The target is the co-chaperone DjlA N-terminal domain-containing protein from Alphaproteobacteria.

Target sequence: MPASPEAISPARGRAMTAAMNAVSAEVLLLLRLALTDEAIGSREADVLRRFAASVLKFSDDEVAEIMSALEDLALEVDIMQARANFRQMSHERRLILAETLFELAMRDAELGCRAERLTTRVCDVLALGAEDVAHLSG

Starting minibinder sequence: SKEKISKKFNKILKYIEKNKKIAVKEIKEHPEDIPPEDIKEIYSTFKGSYKFVSNLKKAALSR

Here is the predicted structure of the unmutated complex.
């Protein structure tokens, strides 16, 4: 009965890509919180901008708008609310976001070099245990 | 200012809506090419992303 999902039409591919593009804003915010618990500095901003442009494929205008929104999360209360929003997600959705971020982060040389630290920080933000993501780190 | 904060988050919400329109078009034009389980997951994904950004916008405007 179950046909292989890999025998998938281009229409399914385009629809799934569009859904992943919508997730991209959540992935970028997750990365922002994993990089620092404080206001983003110039180095964090450079990493986030490069990730958004090169890995997530946002246009220059989209990058500018998203970075402005991320800067508005400089106050401790806003950071706490963002963390709470992630933690109120189902366990399954938190795992999907972690997997998505790790797969995409390996495409950036700087984040790939910090994979172990990034994994620890992402698990903290998403309230995941090391056993939840062990298969993703290899 | 609250107006600038709202405008920034509204652009992110518009990006999500733009991608939703793309996915809905594919689902409507090629319904037999997309398994019903995937269709449900696609709509659930957009709903979750929109709700997440909307809730964050509300929190930022409430401070």
């Amino acid at each position: 009965m179950p046909a292989s999902p890999e025998a998938i039409s281009p229409a399914r591919g385009r629809a799934m890509t569009a859904a992943m593009n919508a997730v991209s804003a959540e992935v970028l915010l997750l990365l922002r919180l994993a990089l620092t618990d404080e206001a983003i500095g110039s180095r964090e901003a450079d990493v986030l901008r490069r990730f958004a442009a090169s890995v997530l494929k946002f246009s220059d205008d989209e990058v500018a708008e998203i970075m402005s929104a991320l800067e508005d999360l400089a106050l401790e209360v806003d950071i706490m609310q963002a963390r709470a929003n992630f933690r109120q997600m189902s366990h399954e959705r938190r795992l999907i976001l972690a997997e998505t971020l790790f797969e995409l982060a390996m495409r950036d040389a700087e984040l790939g070099c910090r994979a172990e630290r990034l994994t620890t920080r992402v698990c903290d933000v998403l309230a995941l245990g090391a056993e939840d993501v062990a298969h993703l780190s290899g | 200012s609250k107006e600038k904060i709202s405008k920034k988050f509204n652009k992110i919400l518009k990006y999500i809506e733009k991608n939703k329109k793309i996915a809905v078009k594919e689902i409507k034009e090629h319904p037999e090419d997309i398994p019903p389980e995937d269709i449900k997951e696609i709509y659930s994904t957009f709903k979750g992303s929109y709700k997440f950004v909307s809730n964050l916008k509300k929190a930022a405007l409430s401070r």

Every structure and outcome described here comes from a computational prediction, and none has been measured in the laboratory.

## Two aspartates and the last arginine

With the starting sequence as the template, what does Asp33Leu/Asp38His/Arg63Ile do?

It is predicted to weaken binding, so the template stays. Leu33 remains against target Ser9, but His38 makes a hydrogen bond to target Arg12 where Asp38 made a salt bridge, and Ile63 gives up the salt bridge to target Asp78. The lost charge pairs are a plausible cause, though no substitution is isolated.

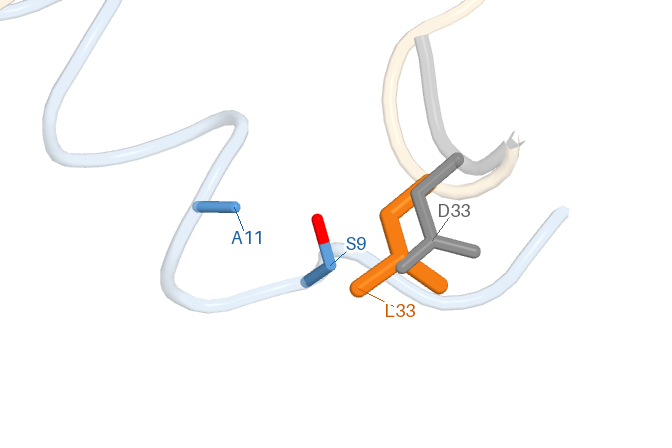
Asp33Leu beside target Ser9 and Ala11, with the old side chain gray, the new one orange and target residues blue. Dashes in these pictures mark polar contacts in a single prediction; only those that persist from model to model count as bonds in the text.

## A hydroxyl at position 60

Does Ala60Ser, late in the second helix, make a difference?

The substitution is predicted to be neutral and is not kept. Ala60 only grazes target Asp78, while serine hydrogen bonds to it. The new bond may simply replace those both groups would make with water.

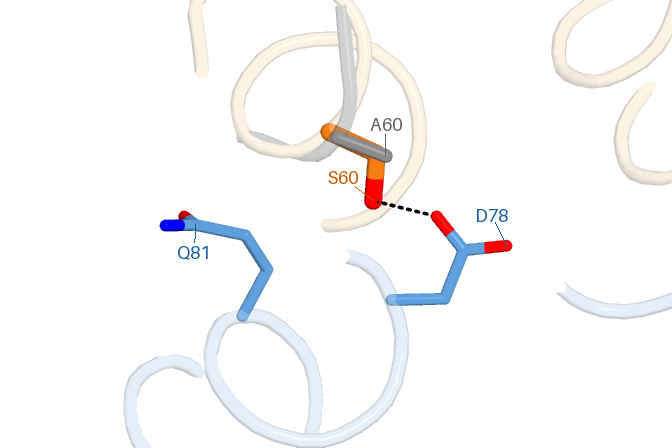
Ala60Ser near target Asp78 and Gln81, with the old binder laid onto the new pose.

## Both helices and the loop

How does Asn19Ser/Ile34Lys/Leu56Met fare?

Predicted binding is much weaker, and the design is dropped. In the template, Asn19 hydrogen bonds to target Asn21, Ile34 rests on target Ala11 and Arg12, and Leu56 meets target Ala82. The variant cannot be placed reliably, so contacts do not explain the loss.

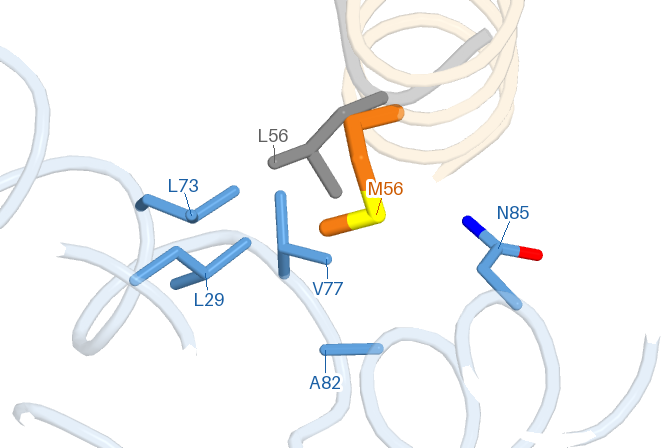
Leu56Met with target Leu29, Val77, Ala82 and Asn85.

## Around the start of the second helix

What follows from Ile34Phe/Asp38Glu/Thr45Asn?

The set is predicted to be neutral, leaving the template in place. Phe34 lies against target Arg12 and Ala15, Glu38 preserves the salt bridge to that arginine, and Asn45 trades contact with target Ala19 for a hydrogen bond to target Arg93. Either acid seems acceptable at position 38, although gains and losses could be cancelling.

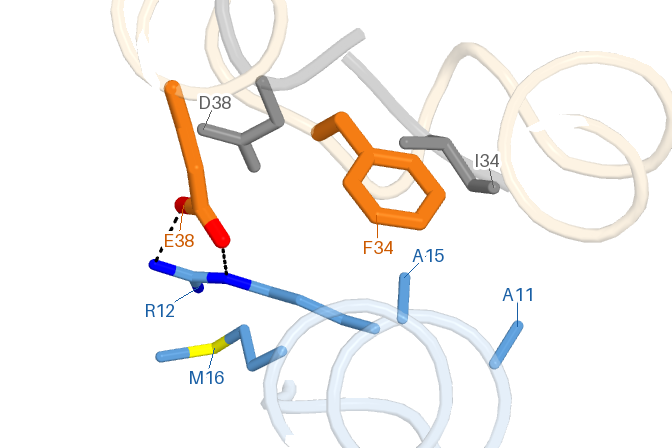
Ile34Phe and Asp38Glu beside target Ala11, Arg12, Ala15 and Met16.

## From the first helix into the loop

What is the effect of Lys8His/Ile16Met/His30Val?

It is predicted to be strongly deleterious and is set aside. The template's Lys8 pairs with target Asp72, while Ile16 and His30 touch target Ala22 and Ala11, respectively. A mostly uncharged histidine would replace that lysine poorly, but without a trustworthy pose this is conjecture.

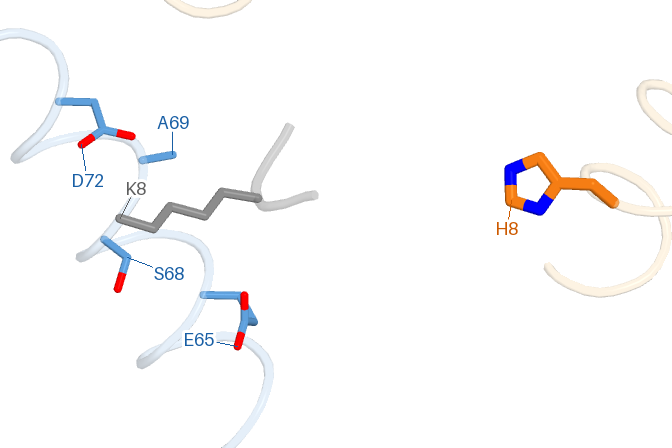
Lys8His near target Ser68, Ala69 and Asp72, with the variant laid onto the earlier design's pose.

## Alanine at position 49

What happens when Ser49Ala removes a hydroxyl from the second helix?

Predicted binding is about the same, and serine stays. Ser49 hydrogen bonds to target Glu26 and Arg93 and sits against target Ala22, whereas alanine only brushes them. Those hydrogen bonds appear to add little overall.

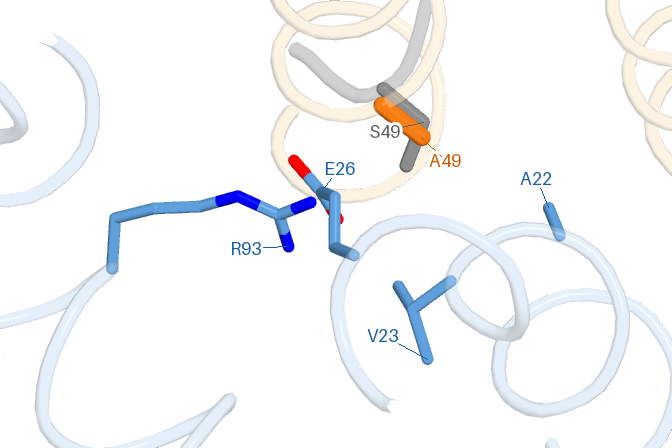
Ser49Ala facing target Ala22, Glu26 and Arg93.

## A larger ring at position 9

How does the first helix respond to Phe9Trp?

This substitution is predicted to strengthen binding, and it enters the template. Phe9 has no consistent contact with the target, but Trp9 reaches target Leu73. The larger indole ring probably buries hydrophobic surface that phenylalanine struggles to cover.

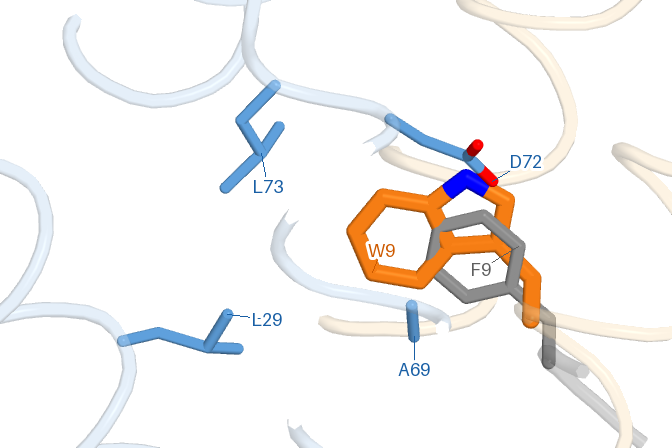
Phe9Trp near target Ala69, Asp72 and Leu73.

## Positions 33, 41 and 59

What does Asp33Glu/Glu41Phe/Ala59Ser do on top of Trp9?

The combination is predicted to be beneficial and becomes the template. Where Glu41 had no lasting contact, Phe41 lies on target Met16 and Met20, whose flexible, nonpolar side chains suit an aromatic ring. Glu33 keeps a backbone hydrogen bond to target Ser9, and Ser59 only skims target Val77 and Gln81. The new hydrophobic contact is suggestive, but credit belongs to the set.

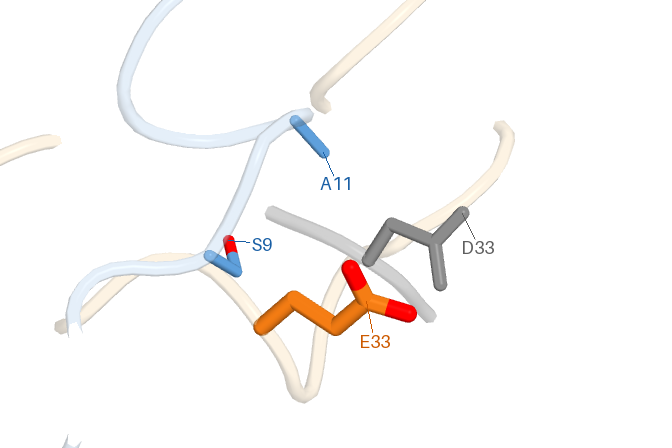
Asp33Glu beside target Ser9 and Ala11.

## Positions 15, 37 and 49

Where does Tyr15Trp/Glu37Lys/Ser49Met lead?

Predicted binding is much stronger, and all three substitutions join the template. Trp15 retains tyrosine's contacts with target Asn21 and Phe58, adds target Ala22 and Ala25, and hydrogen bonds to target Glu62. Met49 exchanges serine's hydrogen bonds for packing across target Ala22, Ala25 and Glu26. Position 37 has no steady contact before or after. The target's small alanines plausibly leave room for large side chains from both helices, though their separate contributions are unknown.

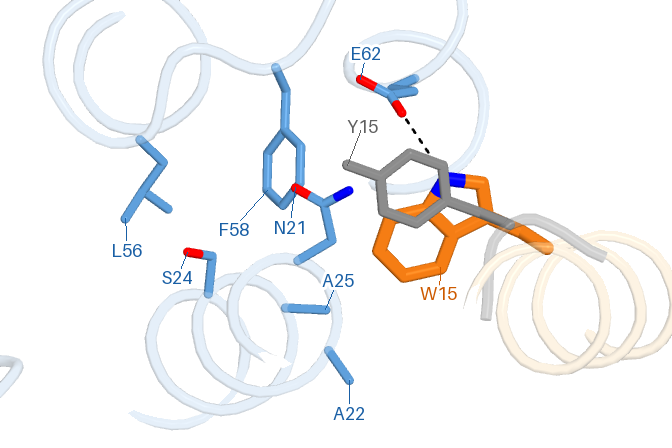
Tyr15Trp among target Asn21, Ala22, Ala25, Phe58 and Glu62.

## Early in the second helix

What comes of Asp38Trp/Phe41Glu/Ile42Asp?

The design is predicted to weaken binding greatly and is discarded. It removes the acid paired with target Arg12 and puts charges where Phe41 and Ile42 covered the target's Ala15, Met16, Ala19, Met20 and Val23. Burying carboxylates on that nonpolar surface should be costly, but the pose is too uncertain to show new contacts.

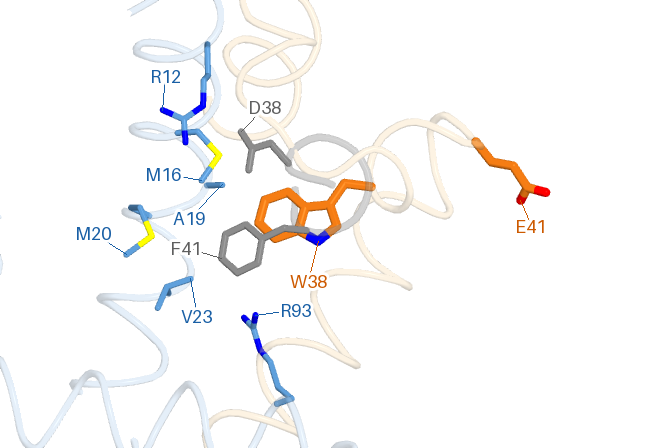
Phe41Glu and Asp38Trp near target Arg12, Met16 and Met20, with the variant laid onto the earlier design's pose.

## Three polar side chains

How does Trp15Arg/Gly48Asn/Ser59His compare with the template?

Its predicted binding is far weaker, so nothing carries forward. Arg15 forms salt bridges with target Glu62 and Glu65 but loses tryptophan's broad packing. Asn48 hardly reaches the target, His59 gains a hydrogen bond to target Asp78, and binder Trp9, Ile12 and Phe46 each lose a hydrophobic contact. The new polar bonds apparently cannot replace that packing.

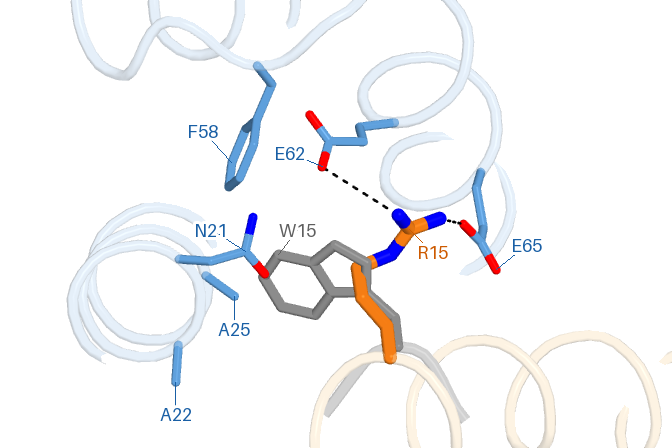
Trp15Arg with target Phe58, Glu62 and Glu65.

## Tyrosine at position 56

What does Leu56Tyr do by itself?

It is predicted to be highly deleterious, and leucine is retained. Leu56 fits against target Gln81 and Ala82, while tyrosine finds no stable contact. The binder shifts, and its Trp15 loses packing against target Ala22 and Glu62. The rigid ring may be too large for this site, disturbing the interface well beyond it.

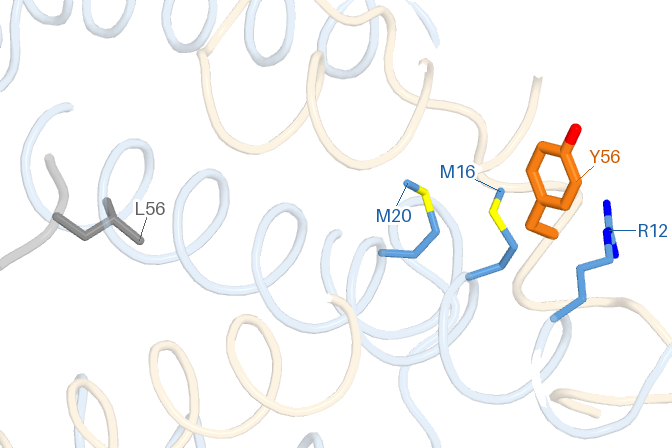
Leu56Tyr with target Arg12, Met16 and Met20, the old binder laid onto the new pose.

## Positions 15, 19 and 59

Does Trp15Tyr/Asn19Gln/Ser59Leu change the outlook?

Yes, it is predicted to weaken binding sharply, and the template stands. Tyr15 still touches target Asn21 and Phe58 but lacks tryptophan's contacts with target Ala22, Ala25 and Glu62. Gln19 keeps the hydrogen bond to target Asn21, and Leu59 stays on target Gln81. This points toward position 15 without isolating it.

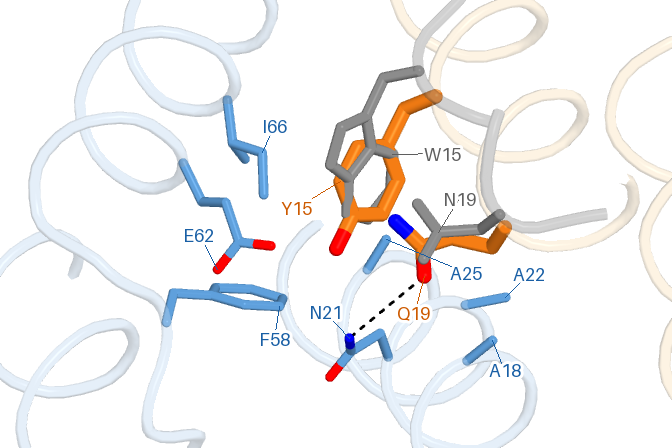
Trp15Tyr and Asn19Gln near target Ala18, Asn21, Ala22, Phe58 and Glu62.

## Tryptophan at position 38

And what of Asp38Trp alone?

Predicted binding is much weaker, so aspartate stays. The salt bridge to target Arg12 and the contact with target Met16 give way to a contact with target Pro2, and binder Trp9 and Ile12 lose packing farther off. Since glutamate appeared in a neutral design and histidine in a deleterious one, an acid seems preferred here, though bulk may also matter.

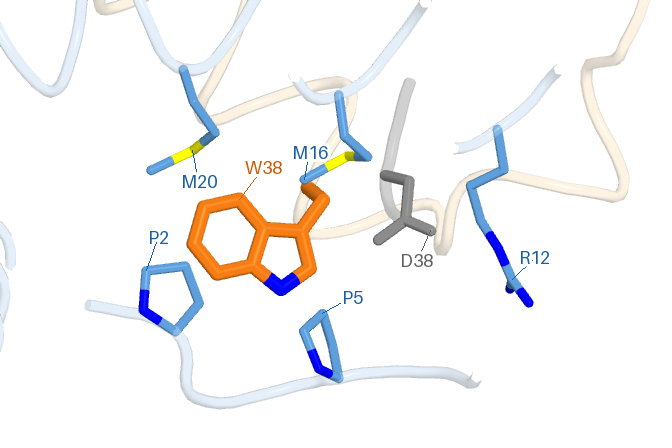
Asp38Trp with target Pro2, Arg12 and Met16.

## Larger hydrophobic side chains

What results from Ile22Phe/Ala23Met/Ile42Phe?

Together they are predicted to be strongly deleterious, and none is kept. Phe22 touches target Arg14 instead of Ala18, while Met23 and Phe42 reach only the residues their smaller predecessors did. Binder Trp15, Glu26 and Asp38 each lose a contact. Extra bulk around target Ala15 may disrupt an already close fit.

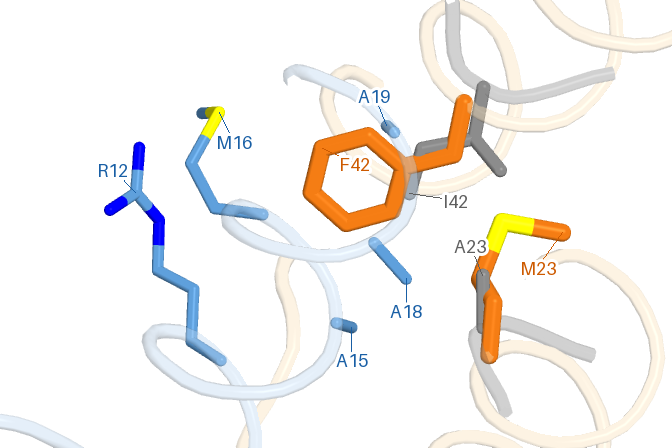
Ile42Phe and Ala23Met against target Ala15, Met16 and Ala19.

## A smaller ring at position 9

How does Trp9Phe play out in the current template?

The reversal is predicted to weaken binding, and tryptophan remains. Trp9 covers target Ala69 and Leu73, and phenylalanine holds neither steadily. The hydrogen bond from binder Asn55 to target Asn85 also disappears. This mirrors the earlier Phe9Trp result and supports the value of the larger ring.

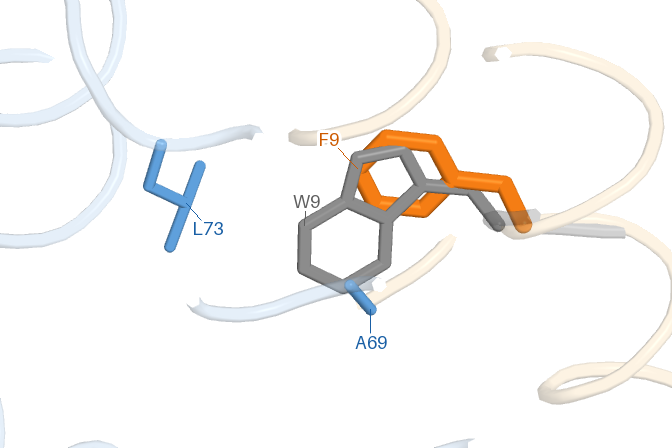
Trp9Phe beside target Ala69 and Leu73.

## Positions 23, 26 and 46

What is expected of Ala23Gly/Glu26Arg/Phe46Val?

Much weaker binding is predicted, and the template is unchanged. No dependable pose emerges, so only the old contacts offer clues. Arginine would face a like charge where binder Glu26 paired with target Arg14, and valine would cover less of target Ala18, Ala19 and Ala22 than Phe46 did. Glycine removes the methyl group resting on target Ala15 and may loosen the helix.

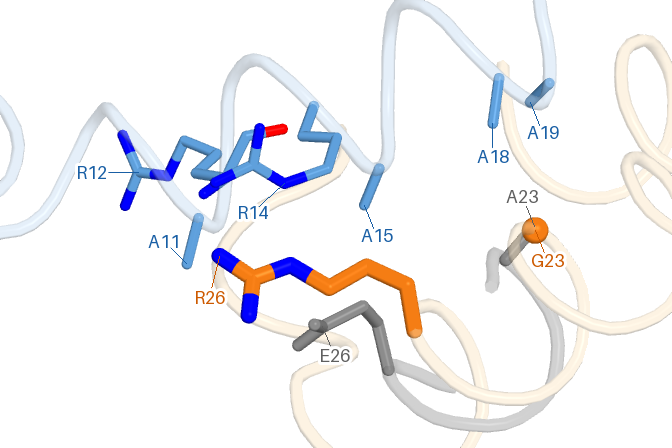
Glu26Arg and Ala23Gly near target Ala11, Arg14 and Ala15.

## Positions 9, 35 and 49

How does Trp9Phe/Pro35Asp/Met49Ala turn out?

It is predicted to be very deleterious and is not adopted. Phe9 does touch target Leu73 here, but misses target Ala69. Asp35 loses proline's contact with target Arg12, and Ala49 keeps target Ala22 while falling short of target Ala25 and Glu26. Packing shrinks at all three sites, so each may contribute.

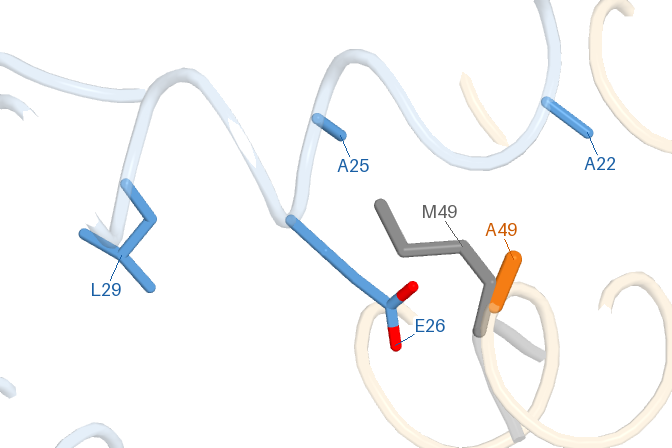
Met49Ala facing target Ala22, Ala25 and Glu26.

## Positions 26, 46 and 59

What effect does Glu26Leu/Phe46Tyr/Ser59Asn have?

The design is predicted to weaken binding greatly, and the template is kept. Leucine cannot form a salt bridge with target Arg14, and tyrosine adds a hydroxyl where Phe46 faced target alanines. Asn59 replaces a serine resting on target Gln81. With the binder's placement uncertain, the cause remains open.

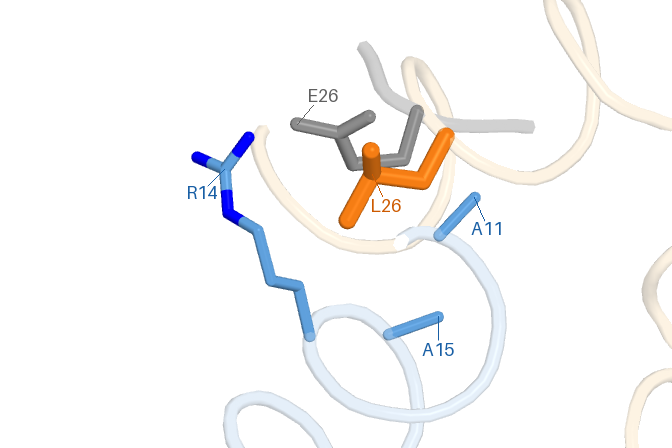
Glu26Leu with target Ala11, Arg14 and Ala15.

## What the target asks of a binder

The best design carries Phe9Trp/Tyr15Trp/Asp33Glu/Glu37Lys/Glu41Phe/Ser49Met/Ala59Ser. Its predicted binding is much stronger than that of the starting design, and its interface is modelled with confidence.

Final sequence: SKEKISKKWNKILKWIEKNKKIAVKEIKEHPEEIPPKDIKFIYSTFKGMYKFVSNLKKSALSR

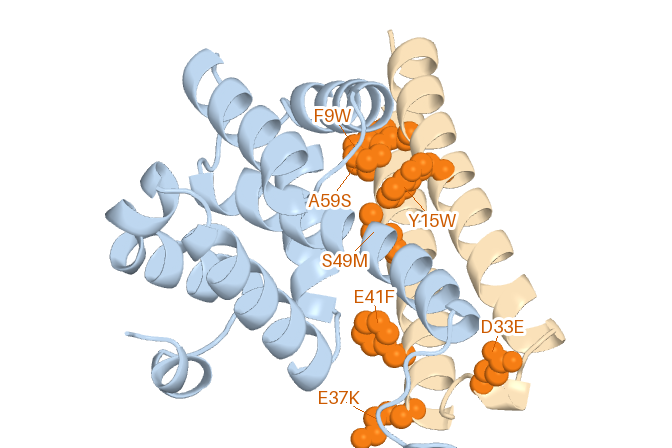
The whole final complex, with the target pale blue, the binder pale orange and side chains that differ from the start as orange spheres.

The predictions favor broad hydrophobic coverage from both binder helices. The clearest case is tryptophan at position 9, against target Ala69 and Leu73, which single substitutions support in both directions. Grouped substitutions also support tryptophan at 15, spanning target Ala22, Ala25 and Phe58 and bonding to target Glu62; phenylalanine at 41, on target Met16 and Met20; and methionine at 49, across target Ala22 and Ala25.

Around this core, they favor complementary charges, above all an acid at binder position 38 for target Arg12. Binder Glu26, Lys8 and Arg63 pair with target Arg14, Asp72 and Asp78, respectively, and seem worth keeping, although none was changed alone.

Where the fit is already close, the predictions favor retaining binder Ile22, Ala23, Ile42, Phe46 and Leu56. They argue against extra bulk at those sites, charges on the target's alanine and methionine surface, and trading broad packing for salt bridges. An added hydrogen bond alone, as at position 60, need not strengthen predicted binding.